Fitting a minibinder to a helical patch on a DUF3168 protein

How can a binder cover a greasy patch while also satisfying the polar groups around it? The target, a DUF3168 domain-containing protein from Comamonadaceae, poses this problem near its N-terminus, where phenylalanine, alanine and proline lie among hydroxyl groups, aspartates and exposed backbone. A 94-residue minibinder meets this surface with a beta sheet. All structures and binding effects described here are computed predictions, not experimental findings.

Target sequence: MSIDTLLFATLGPLVDGRAYPDVAAQGSELPRIVHQQIAGMGLAYAEGTLPDNENVRVQVVTWGLARLEVTELAKRVEEAVLAAPGWQAEPLGGRTSIYEPETQRYGARQDFSIWAPR

Starting binder sequence: MSEELKEVLNDFLKKRGYGYKVEKLYYQKFGDSVAIVVKIKKGKEIRNLVFALDKDGNLEVLSPDPEGILEEFKEKDPEGFKKFLKLHKKIMSQ

Predicted starting complex, target first:
């Protein structure tokens, strides 16, 4: 099971299914969530075998039309990621505010360290 | 397509006496799998049934399901479950 599938299972309910890896679906409504896997810790046992779980750093951006809406939704995102039963997750800091002037959209980014099955 | 799948699950939930009704159904492709989120409601209780279907028709439960609703759906309503397998085939052929 891919981490992107688990992210959809965890985040999709918050945004009526509008949770996407890397790039949002064209024409998708707001609010929506875009997540991206970035480098995590690469670990191997001394004999060169891999552990049963892998670490992935995931960047999650919540997008919406208003700052307060985005902040409240991003709080629910954090709660959902930390509570999800399919992995072990911890936040890598707090939320970072983002504003996209071209589209006048508010965002909140938060990174997570996630240990999930390989 | 999603309205037909909602009706299938609603009929199953009613027939088995679970008391939930399907509010919304969403899905997304992930490689060879389709992940499906079903929001169900019973009175004020809202919960999500989340599962994935692979190309071989294997069901993986991705949300808490202590009553075993999803496994019972696969076992006791194979015609309804087959419609979800048709969704998988349609998505993979796009």

Each design makes one edit to the binder and is compared with the parent sequence, meaning the best one so far.

What does F30I, in the binder's first strand, do? Result: Predicted binding is weaker. Phe30 lies against the target's Asp4, Thr5, Phe8 and Pro21, whereas the isoleucine design cannot be placed reliably. A smaller, branched side chain probably cannot replace the flat ring.

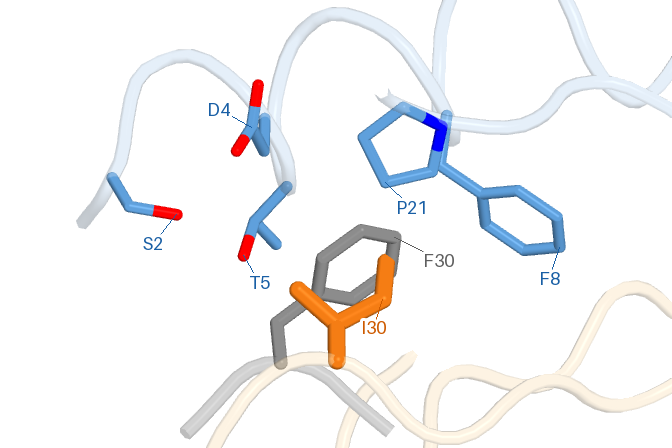
F30I near target Asp4, Thr5, Phe8 and Pro21, with the old side chain gray, the new one orange and target residues blue. The close-ups each come from a single predicted structure, whose polar contacts are dashed; the discussion ignores those that don't recur across predictions.

How does R16K, in the first helix, fare? Result: Predicted binding is unchanged. The positive charge is preserved and neither side chain keeps contact with the target. The binder retains Arg16.

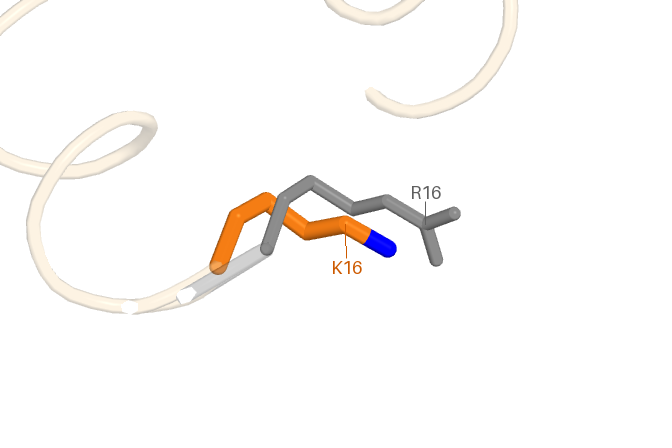
R16K, with no target residue near enough to draw.

What happens with S33E, in the second strand? Result: Predicted affinity rises, and the edit joins the parent sequence. Ser33 has no lasting contact, but the longer glutamate rests on the target's Met1 and hydrogen bonds to Thr5 and the Ser2 backbone. The added reach seems to engage the start of the target chain.

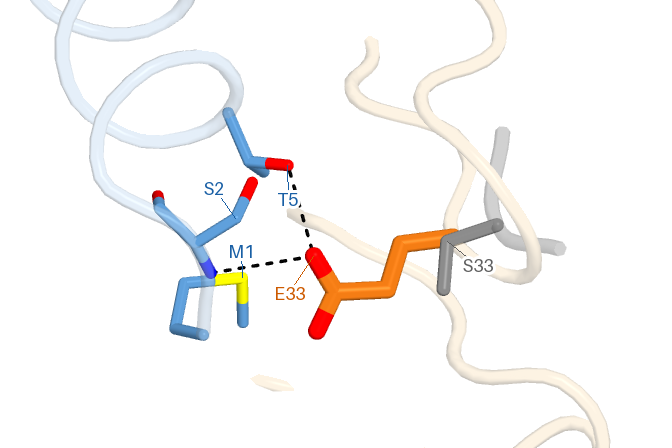
S33E beside target Met1, Ser2 and Thr5.

What about a larger ring in the first strand, F30W? Result: The edit is predicted to be very damaging. The packing of Phe30 around the target's Phe8 gives way to an uncertain complex, suggesting that the double ring is too bulky.

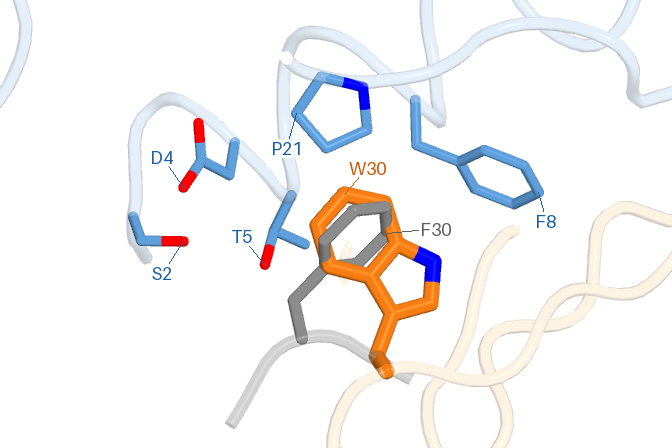
F30W with target Asp4, Thr5, Phe8 and Pro21.

How does E33H compare with the parent sequence? Result: Predicted binding is reduced, so Glu33 stays. Histidine loses the hydrogen bonds to the target's Ser2 and Thr5 and only grazes Met1, perhaps because its rigid ring cannot adapt as glutamate does.

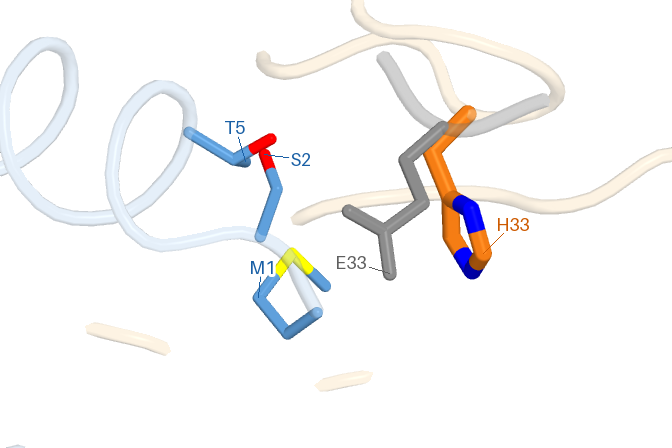
E33H next to target Met1, Ser2 and Thr5.

What follows from K39R, in the second strand? Result: It is predicted to be tolerated, without benefit, and Lys39 stays. Both side chains form a salt bridge with the target's Asp16. Arginine adds a hydrogen bond to the target's Pro13 backbone while the binder's Glu33 loses its bond to Ser2, and these changes may cancel.

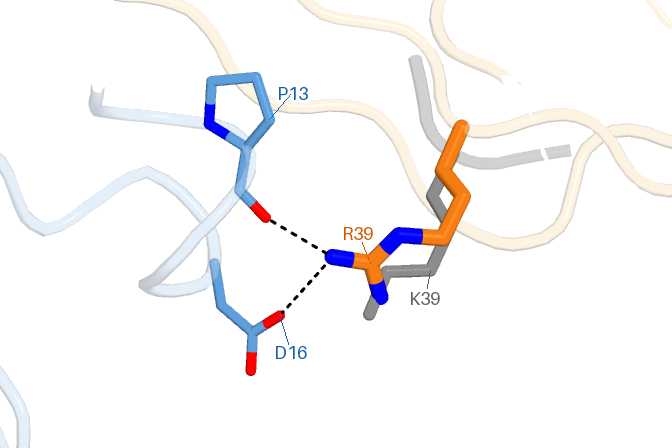
K39R with target Pro13 and Asp16.

What does adding a hydroxyl through F30Y do? Result: Predicted affinity falls sharply. No dependable arrangement replaces the packing of Phe30. The hydroxyl may lack room or a polar partner, although there are no trustworthy contacts to confirm this.

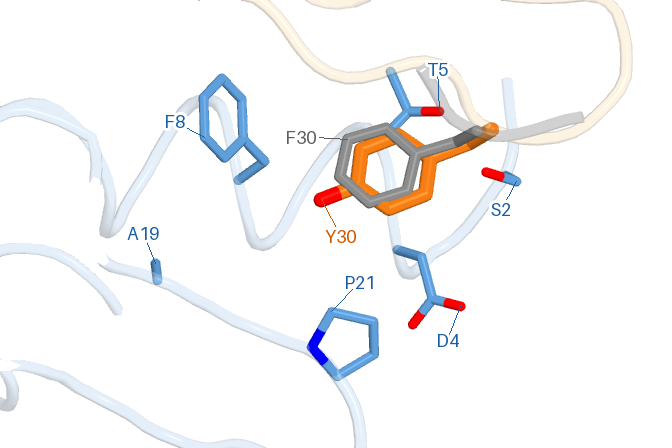
F30Y among target Asp4, Thr5, Phe8, Ala19 and Pro21.

How does I36Y, in the second strand, turn out? Result: Predicted binding is stronger, and Tyr36 is carried forward. Ile36 only brushes the target's Phe8, and tyrosine has no persistent target contact, so its own contacts do not explain the gain. The binder's Glu33 now also packs against the target's Thr5, which hints at an indirect effect on how the sheet sits.

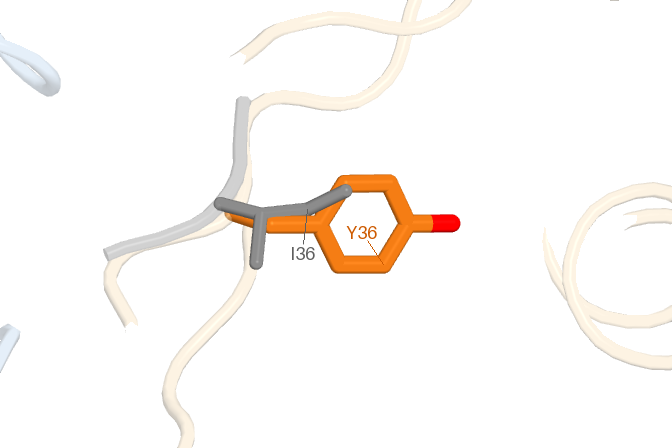
I36Y, with no target residue within drawing range.

What if E33L replaces a charge with a hydrocarbon? Result: The edit is predicted to be harmless, though no better, and Glu33 remains. Leucine keeps the packing on the target's Met1 but gives up Ser2 and Thr5, and the binder's Ala52 loses touch with Met1. Since serine and histidine both trail glutamate, firm contact between this position and Met1 may matter more than the hydrogen bonds.

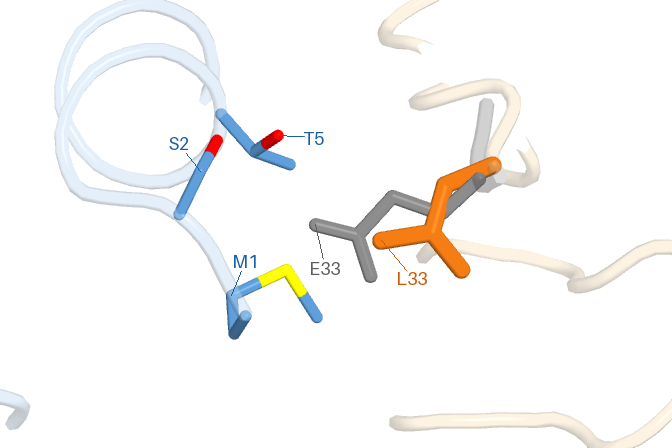
E33L alongside target Met1, Ser2 and Thr5.

What is the effect of V37A, in the second strand? Result: Predicted binding is much weaker. Valine spans the target's Phe8 and Pro13, while alanine reaches only Phe8, probably leaving a gap in the nonpolar packing. The binder's Glu33 also loses its hydrogen bond to the target's Ser2.

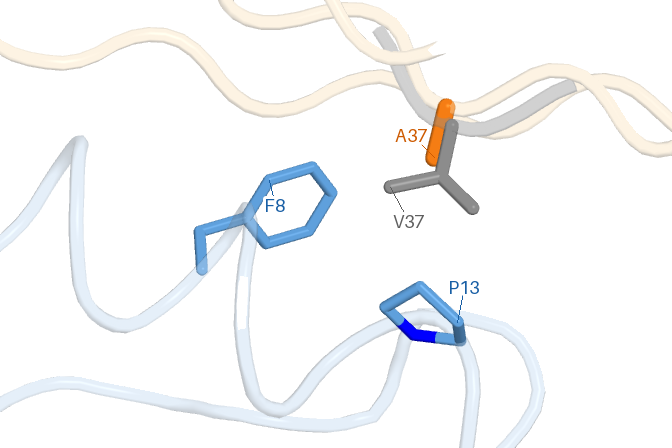
V37A facing target Phe8 and Pro13.

How does F30Y behave now that the parent sequence carries Tyr36? Result: It is again predicted to be very harmful. This time tyrosine sits against the target's Asp4, Thr5, Phe8 and Pro21, just as phenylalanine does, so the contacts leave the loss unexplained. One possibility is the cost of stripping water from a hydroxyl that gains no hydrogen bond to the target.

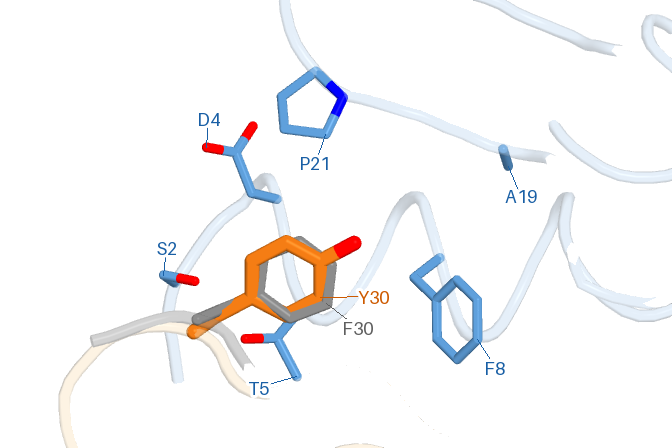
F30Y shown with target Asp4, Thr5, Phe8, Ala19 and Pro21.

What comes of V50W, in the third strand? Result: Predicted binding is greatly reduced. Val50 rests on the target's Ala9, and with tryptophan the binder has no convincing placement. The sheet likely passes too close to the helix to admit so large a ring.

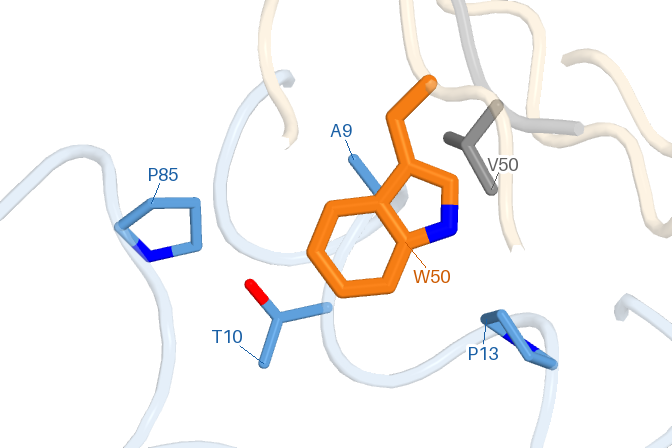
V50W near target Ala9, Thr10, Pro13 and Pro85.

What does Y26S change in the first strand? Result: Predicted binding is improved, and Ser26 enters the parent sequence. Tyrosine leans on the target's Asp16 and Gly17, whereas serine hydrogen bonds to the Asp16 backbone. The binder's Lys24 gains packing on Asp16, and its Val37 on the target's Gly12. A small polar side chain may let the sheet settle closer.

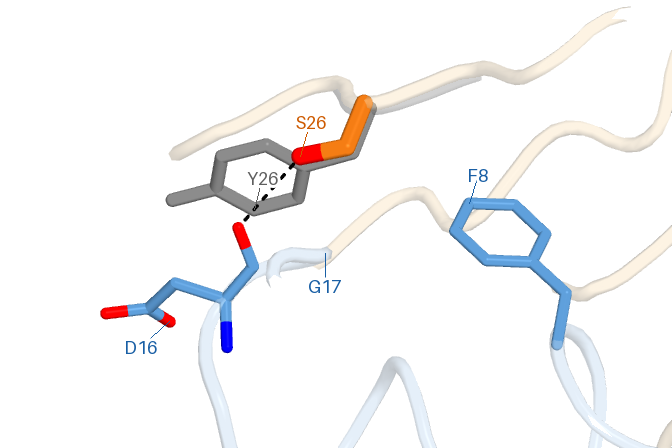
Y26S with target Phe8, Asp16 and Gly17.

Where does S63L, in a binder loop, lead? Result: Predicted affinity stays about level, and Ser63 is kept. Serine has no stable target contact and leucine merely skims the target's Pro13, apparently too lightly to matter.

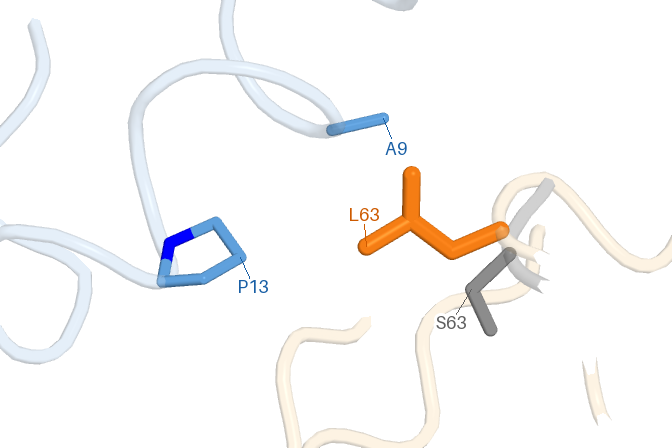
S63L near target Ala9 and Pro13.

How does the first strand respond to S26I? Result: Predicted affinity falls steeply. Isoleucine trades the backbone hydrogen bond for packing on the target's Asp16 and Gly17. The binder's Lys24 gains a salt bridge to Asp16, while its Val37 loses the target's Gly12. As with tyrosine, bulk seems to suit this polar loop less well than serine does.

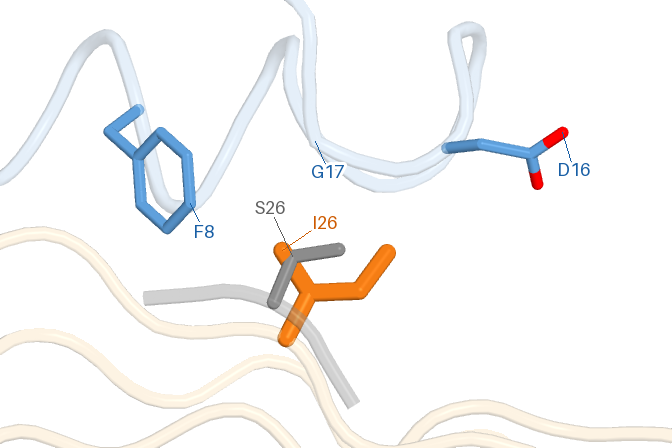
S26I beside target Phe8, Asp16 and Gly17.

What happens in the third strand with V50A? Result: Predicted binding is essentially unchanged, and Val50 stays. Alanine still meets the target's Ala9, so a small side chain appears sufficient. The binder's Val37 loses the target's Gly12 here too, suggesting that this contact alone does not explain the effects at position 26.

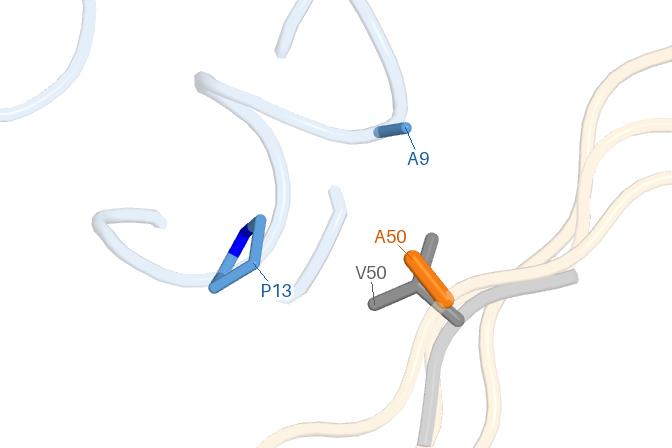
V50A opposite target Ala9 and Pro13.

The best design overall combines Y26S, S33E and I36Y. Its predicted binding is far stronger than that of the start, and its interface is modelled with confidence.

Final binder sequence: MSEELKEVLNDFLKKRGYGYKVEKLSYQKFGDEVAYVVKIKKGKEIRNLVFALDKDGNLEVLSPDPEGILEEFKEKDPEGFKKFLKLHKKIMSQ

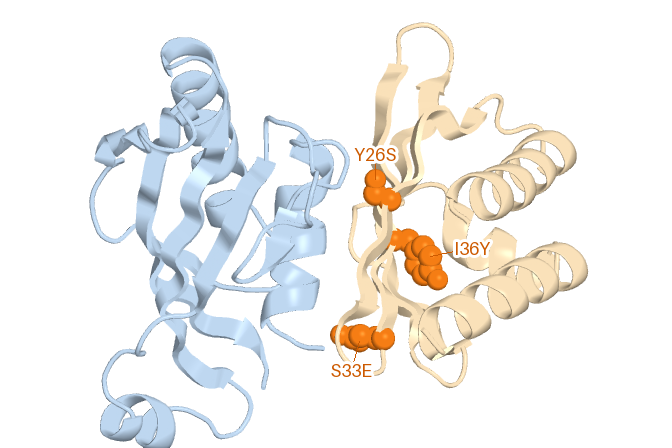
The whole final complex, with the target pale blue, the binder pale orange and side chains that differ from the start as orange spheres.

So what does this target want from a binder? The predictions favor closely fitted nonpolar side chains around the target's Phe8: phenylalanine at binder position 30, and valine at 37 to reach Pro13. Opposite the target's Ala9, either valine or alanine serves at position 50. The binder's Gln28 and Ala35 also touch Phe8, but no edit tests them.

Around that core, the predictions favor serine at binder position 26 to meet the target's Asp16 backbone, with lysine or arginine equally suitable at 39 to pair with its charge. They prefer glutamate or leucine at 33 to lie against the target's Met1, and tyrosine at 36, whose benefit appears indirect. They argue against isoleucine, tyrosine or tryptophan at 30, shrinking 37 to alanine, and bulky side chains at 26 or 50.